# Reshaping a minibinder for ribulose-phosphate 3-epimerase

The binder covers a surface of ribulose-phosphate 3-epimerase, from a Chloroflexota bacterium, formed by neighbouring helices, a short loop and both ends of the chain. Small nonpolar side chains lie alongside acidic ones here, facing mainly the second and fourth helices of the 63-residue binder.

Target: MRAPQISASLLNADFARLGEEVRRAVEGGVDSVHVDVMDGHFVKNITIGPVVVGAIREHAGVPLHSHLMISEPLRFASAFAEAGSDLIVFHVEADDEPDAVIQAIRAAGRSPGMALNPETSADAVLPFLERIDLLLVMTVHPGWGGQPFMHEVLPKLTALADEIERRGLSLPIGVDGGVNLETIGPAYAAGSDVLVTGSALYRQSDDLRPAVDAFRAAALAGVA

Starting binder: MEYDEYIEKFLKKLRKKFPDDEKKVEVYKAYLRRRARRAANKEKGKKFLKNLTIEDFKKFFKR

Modelled complex:
Amino acid sequence: MRAPQISASLLNADFARLGEEVRRAVEGGVDSVHVDVMDGHFVKNITIGPVVVGAIREHAGVPLHSHLMISEPLRFASAFAEAGSDLIVFHVEADDEPDAVIQAIRAAGRSPGMALNPETSADAVLPFLERIDLLLVMTVHPGWGGQPFMHEVLPKLTALADEIERRGLSLPIGVDGGVNLETIGPAYAAGSDVLVTGSALYRQSDDLRPAVDAFRAAALAGVA
Amino acid sequence: MEYDEYIEKFLKKLRKKFPDDEKKVEVYKAYLRRRARRAANKEKGKKFLKNLTIEDFKKFFKR
């Protein structure tokens, strides 16, 4: 059984001080840092690119997960890899053929992940489960923060977790969107392993260790 | 699996109540197995399975 892993999203961090924000999350004990990349086409918002990943790389003593909410992940995969992303997550709904994106990420020496939106059927990702290193199940529609967790996504997550287990795969499942102290337990119980947190994490004091510990405890409480 | 007796007992109730929802029942079976296995110990997993209600099933698919 996998222990819950906390991944800190930078989306709600202070972008004027990202190096400090990354160090704060890492010192708080998060298992990874989650970088949300938006291009204004896949979603109606623009955030950051490879130059920012490069700037924060030295501040992260844990894996960097770059979540590419962009229409053309194939075009940019190598740039994110060169900038220092350890895991590069692209959306199955993007314009590029998934196998081409997966191959490009692996050819660059990095780990591919695949995300799917709440409205996207589990069937869309089934062909790729053996070829990726993280499956990211969105629990909000991507594009902006502060959205409430969509509980109706959890049955799809459970079905995917069951299929992964039936195939004998060790593929972790992540969730992203609306994860807080109230929703992390249900998400973990449904089969998630990587819990992406944002605004709920940063509401704490400068020392994030108690907040990170509380999120781990809340996840485990969902299966107590 | 030692949880299977508790799970199958509850699934029989679900199938009787919701005969047209077999796909949802199968997803819920997977949820029950996983949730019970992730429990802190076997007694807590069994306690969870013994206290299941029809409303729990409805809430899992609702919203």

All structures and binding changes here are a model's predictions, not laboratory observations. Each trial makes one or more swaps in the baseline, the best design so far.

## Trial 1: R35M

R35M is predicted to diminish binding. The binder's Arg35 hydrogen-bonds to the backbone of target Gly222, Val223 and Ala224. Methionine's side chain cannot donate those bonds, which may be why the model no longer places the binder with confidence.

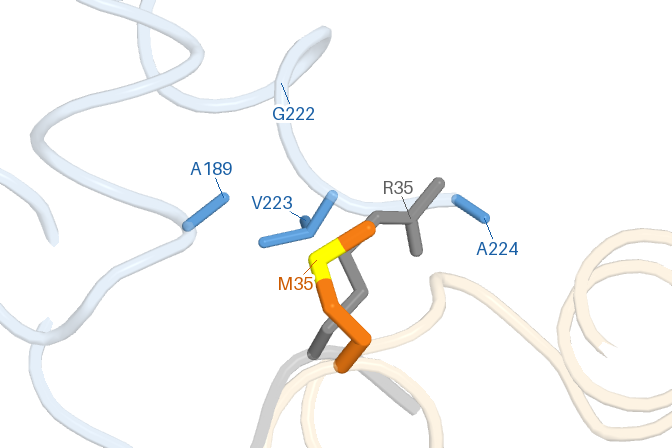
R35M beside target Ala189 and Gly222 to Ala224, with the old side chain gray, the new one orange and target residues blue. Each close-up shows one of several predicted models, with close polar atoms joined by dashes; the text counts only contacts that most of the models share.

## Trial 2: A30K + Y31W + R63M

This variant is far less likely to bind, by the model. In the baseline, Ala30 meets target Asp162, Tyr31 covers target Ala189 and Ala190, and Arg63 touches target His151. Larger residues at 30 and 31 could crowd the interface, but no reliable pose emerges and no swap can be singled out.

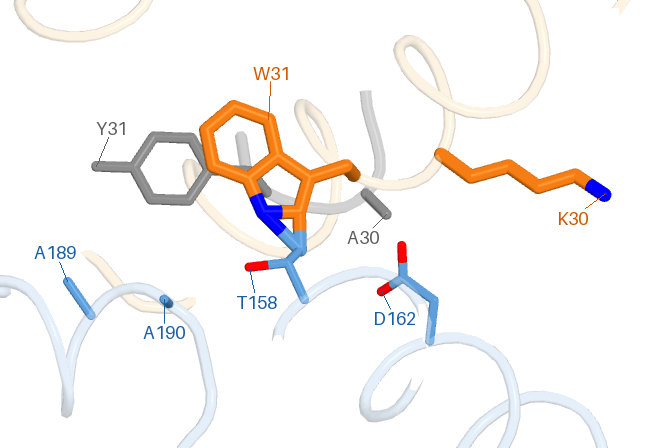
Y31W and A30K with target Thr158, Asp162, Ala189 and Ala190.

## Trial 3: V27Y + A30I + F60L

These swaps are predicted to be strongly deleterious. The binder's Val27 and Phe60 both lean on target Pro155, and Val27 also reaches Thr158. Enlarging 27 and 30 while shrinking 60 may spoil that fit, though the resulting arrangement is uncertain.

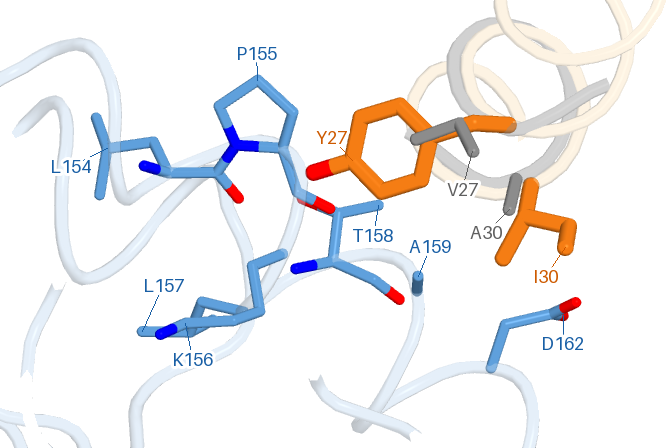
V27Y and A30I overlaid on the earlier pose, near target Pro155, Thr158 and Asp162.

## Trial 4: V27F + A30R + R38Y

The model expects a much weaker binder and finds no convincing pose. The binder's Arg38 forms a salt bridge with target Asp193 and hydrogen-bonds to the backbone of Tyr188 and Ser192. Tyrosine lacks the charge to reproduce this network, although the added bulk at 27 and 30 could also matter.

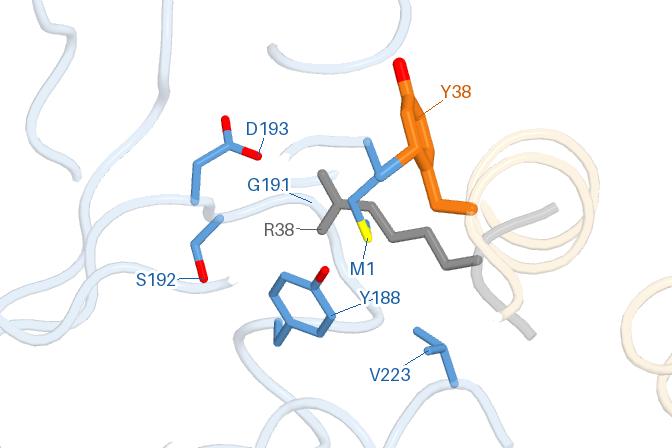
R38Y among target Met1, Tyr188, Ser192, Asp193 and Val223.

## Trial 5: A39Y

Predicted binding falls sharply with A39Y. Ala39, in the loop after the binder's second helix, only grazes target Val223. That faint contact explains little, and the variant has no dependable pose; perhaps a ring does not fit here.

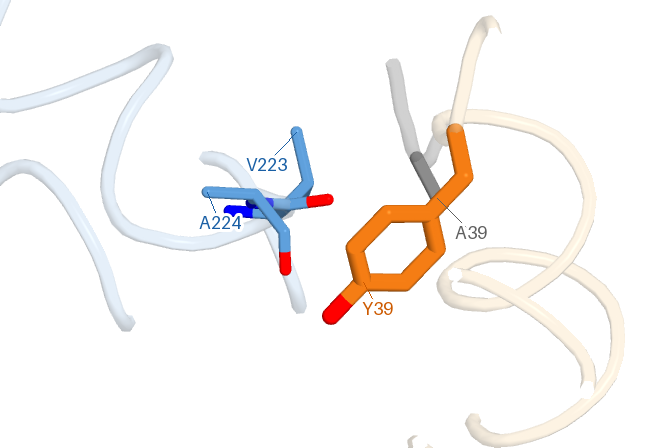
A39Y overlaid on the earlier pose, beside target Val223 and Ala224.

## Trial 6: F60Y

F60Y makes binding much less likely, by the model. Phe60, in the binder's fourth helix, rests against target Pro155. Tyrosine adds only a hydroxyl, yet the placement becomes unreliable, suggesting that a polar tip suits this greasy spot poorly.

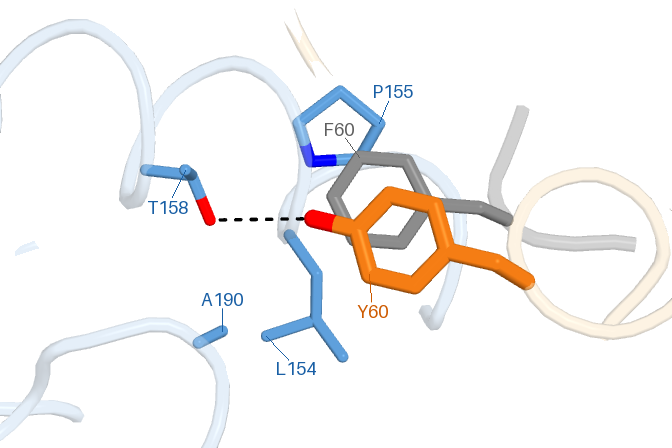
F60Y near target Leu154, Pro155, Thr158 and Ala190.

## Trial 7: F60M

F60M is expected to give a far weaker binder, with no settled pose. Methionine stays nonpolar but loses the flat ring that meets target Pro155. Taken with tyrosine, this suggests the position needs both phenylalanine's shape and its nonpolar character.

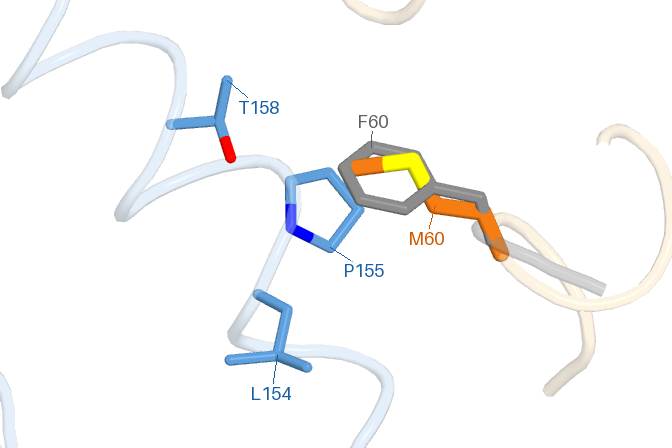
F60M near target Leu154, Pro155 and Thr158.

## Trial 8: Y31D + R35V + R38K

Together these swaps are predicted to diminish binding greatly, and the binder's position becomes unclear. Aspartate brings charge to the site facing target Ala189 and Ala190, valine drops Arg35's hydrogen bonds, and lysine keeps Arg38's charge without its branched hydrogen-bonding tip. Any of these could contribute.

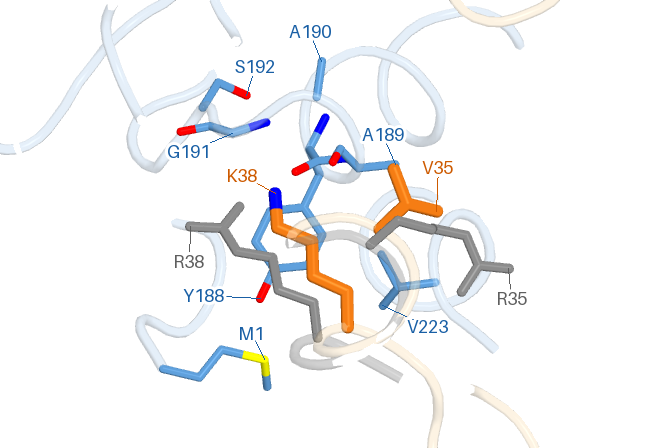
R38K and R35V overlaid on the earlier pose, near target Tyr188, Ser192 and Val223.

## Trial 9: A39F

A39F is strongly deleterious in the prediction. As with tyrosine, a trustworthy pose gives way when a ring replaces the alanine beside target Val223. Phenylalanine has no hydroxyl, so bulk is the likelier shared problem.

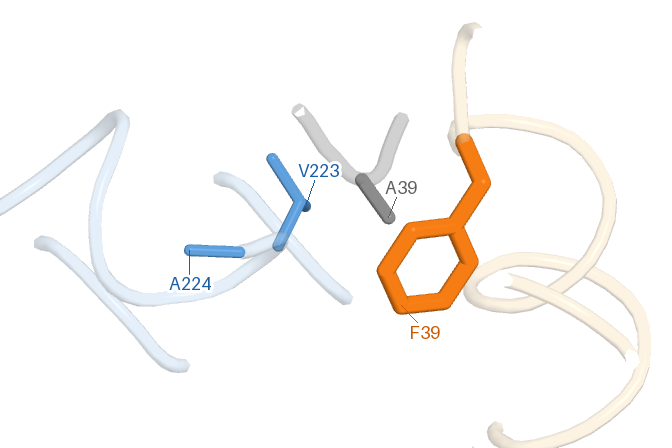
A39F beside target Val223 and Ala224.

## Trial 10: A30Y

The model rates A30Y far less likely to bind and cannot dock it convincingly. The binder's Ala30 already touches target Asp162 with just a methyl group. This single swap suggests limited room, consistent with the earlier combinations that enlarge this position.

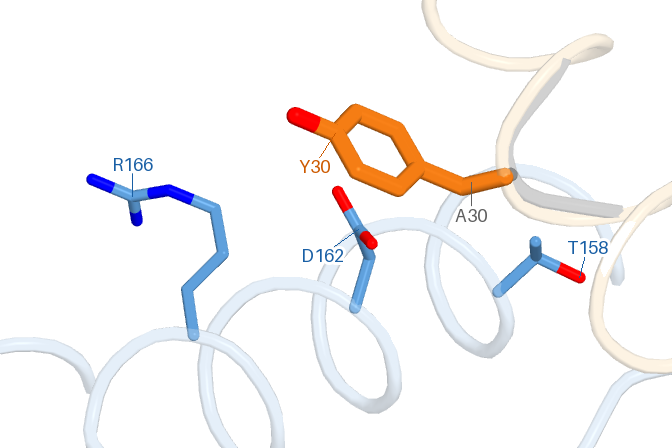
A30Y overlaid on the earlier pose, near target Thr158, Asp162 and Arg166.

## Trial 11: R63I

R63I is predicted to boost binding and becomes the baseline. The binder's last residue loses its contact with target His151, and isoleucine finds no lasting partner. However, binder Lys62 gains a salt bridge with target Glu152, and Phe60 reaches target Leu154. The benefit seems indirect, perhaps from the tail settling differently.

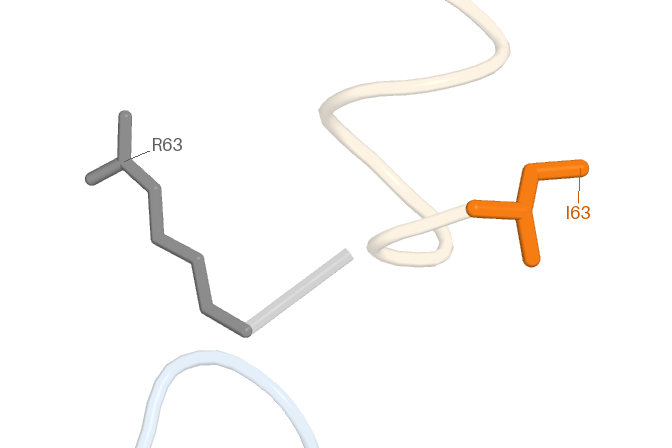
R63I with the old binder overlaid on the new pose, and no target residue close enough to draw.

## Trial 12: R35E

Against the new baseline, R35E is expected to be a much weaker binder. Glutamate, like methionine, cannot replace Arg35's hydrogen bonds to the target's last residues, and its negative charge may be repelled by their backbone oxygens. No clear pose remains.

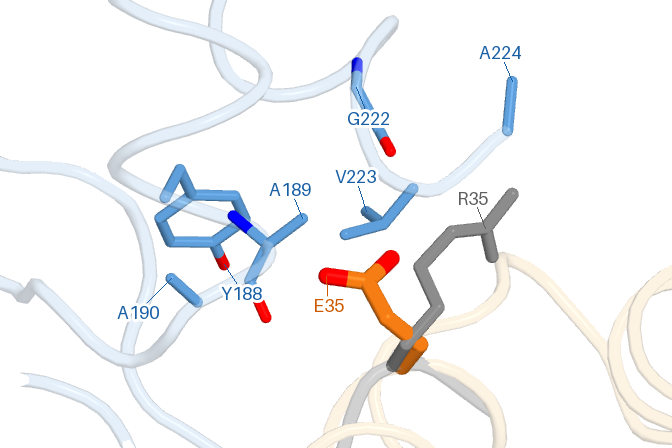
R35E overlaid on the earlier pose, near target Gly222, Val223 and Ala224.

## Trial 13: A30G + Y31H + R34P

This combination is predicted to be highly deleterious. The binder's Arg34 hydrogen-bonds to target Ala161's backbone and pairs with Glu165. Proline can do neither, and both it and glycine tend to destabilize helices. With histidine also introduced and the pose unresolved, the cause remains open.

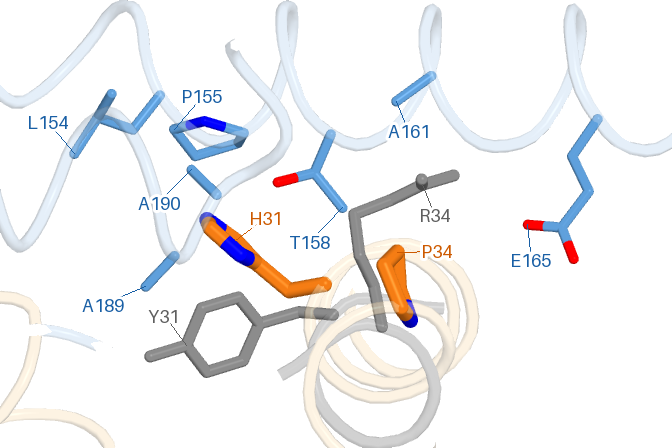
Y31H and R34P overlaid on the earlier pose, near target Ala161, Glu165, Ala189 and Ala190.

## Trial 14: V27Y + R34T + R35M

Binding is far less likely here, by the model, and the pose is doubtful. R35M is already unfavorable alone in the starting design. Threonine additionally removes the salt bridge to target Glu165, while tyrosine may crowd target Pro155.

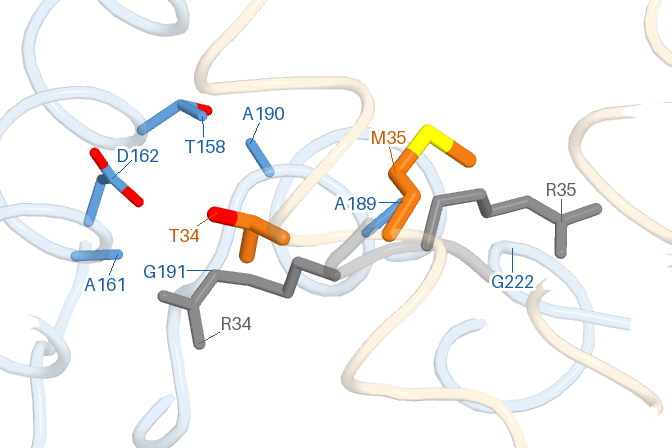
R34T and R35M near target Ala161, Asp162, Ala189 and Gly222.

## Trial 15: V27Q

V27Q is predicted to diminish binding markedly, leaving no well-defined complex. The binder's compact Val27 nestles against target Pro155 and Thr158. Glutamine is longer and polar, and either property could disturb that fit.

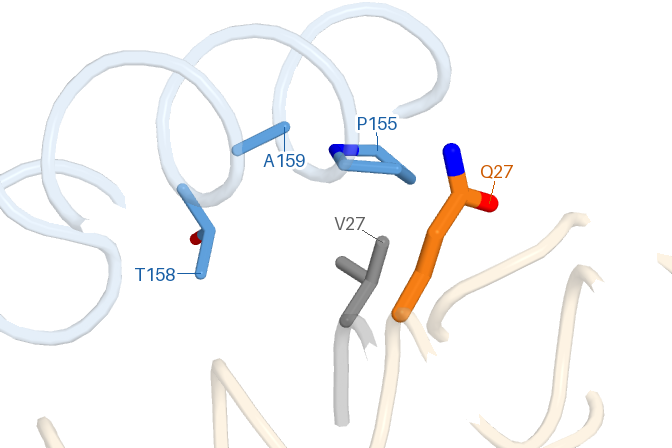
V27Q near target Pro155, Thr158 and Ala159.

## Trial 16: Y31M

Y31M is expected to make a stronger binder and joins R63I in the baseline. Tyr31 lies against target Ala189 and Ala190, whereas Met31 meets Leu154, Pro155 and Thr158, a largely nonpolar patch that plausibly suits its flexible chain. The binder's Arg34 gains a salt bridge with target Asp162 and touches Ala190 and Gly191. These gains apparently outweigh the contacts lost by binder Val27, Ala30 and Phe60 with target Thr158, Asp162 and Leu154, respectively.

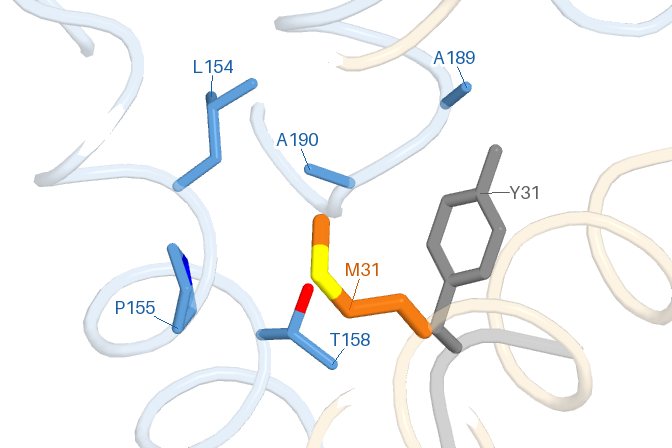
Y31M among target Leu154, Pro155, Thr158, Ala189 and Ala190.

## Trial 17: K9E + L32I + A40P

This trio is predicted to be beneficial and is carried forward. Binder positions 9 and 32 have no persistent target contact before or after. In the loop, Ala40 only brushes target Val223, while Pro40 sits against Ala224. Proline may stiffen the loop usefully, but the credit cannot be divided among the swaps.

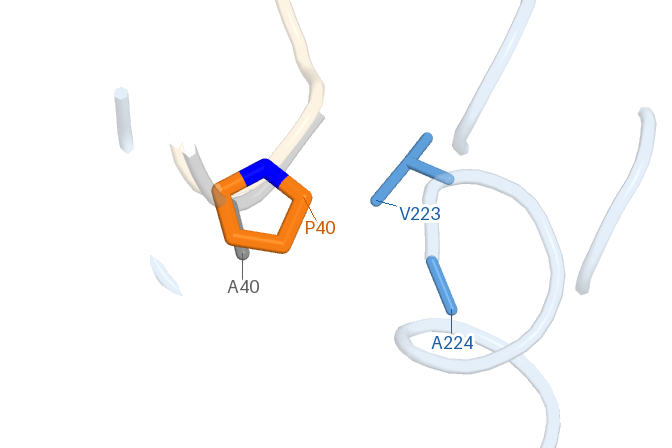
A40P beside target Val223 and Ala224.

## What this target wants

The best design carries K9E + Y31M + L32I + A40P + R63I. It is predicted to bind far better than the start, with a confidently modelled interface.

Final binder: MEYDEYIEEFLKKLRKKFPDDEKKVEVYKAMIRRRARRAPNKEKGKKFLKNLTIEDFKKFFKI

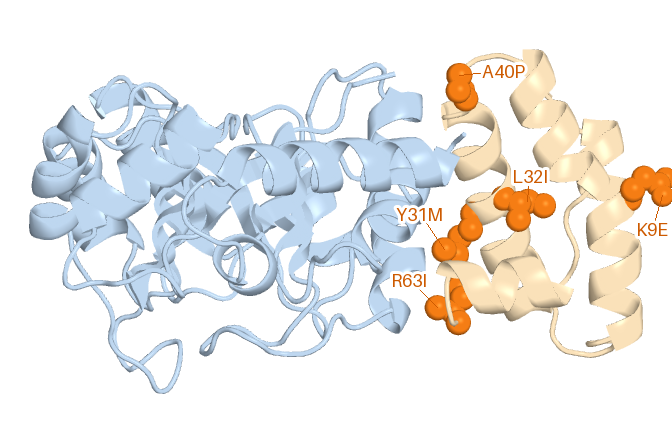
The final complex, with the target pale blue, the binder pale orange and side chains that differ from the start as orange spheres.

The predictions favor keeping the arginines of the binder's second helix. Arg34 pairs with target Asp162 and Glu165, Arg37 with Glu165, and Arg38 with Asp193. Arg35 hydrogen-bonds to the backbone at the target's C-terminus, and Arg38 to that of Tyr188 and Ser192. Only Arg35 is tested alone, so its case is the clearest.

They also favor well-fitted nonpolar side chains: compact Val27 on target Pro155, and flexible Met31 across Leu154, Pro155 and Thr158. In the final pose, binder Phe60 and Phe61 cover target Pro186 and Ala189, Lys62 and Ile63 meet target His151, and Pro40 touches target Ala224.

The model disfavors aromatic rings at binder positions 30 and 39, glutamine at 27, tyrosine or methionine at 60, and giving up arginine at 35.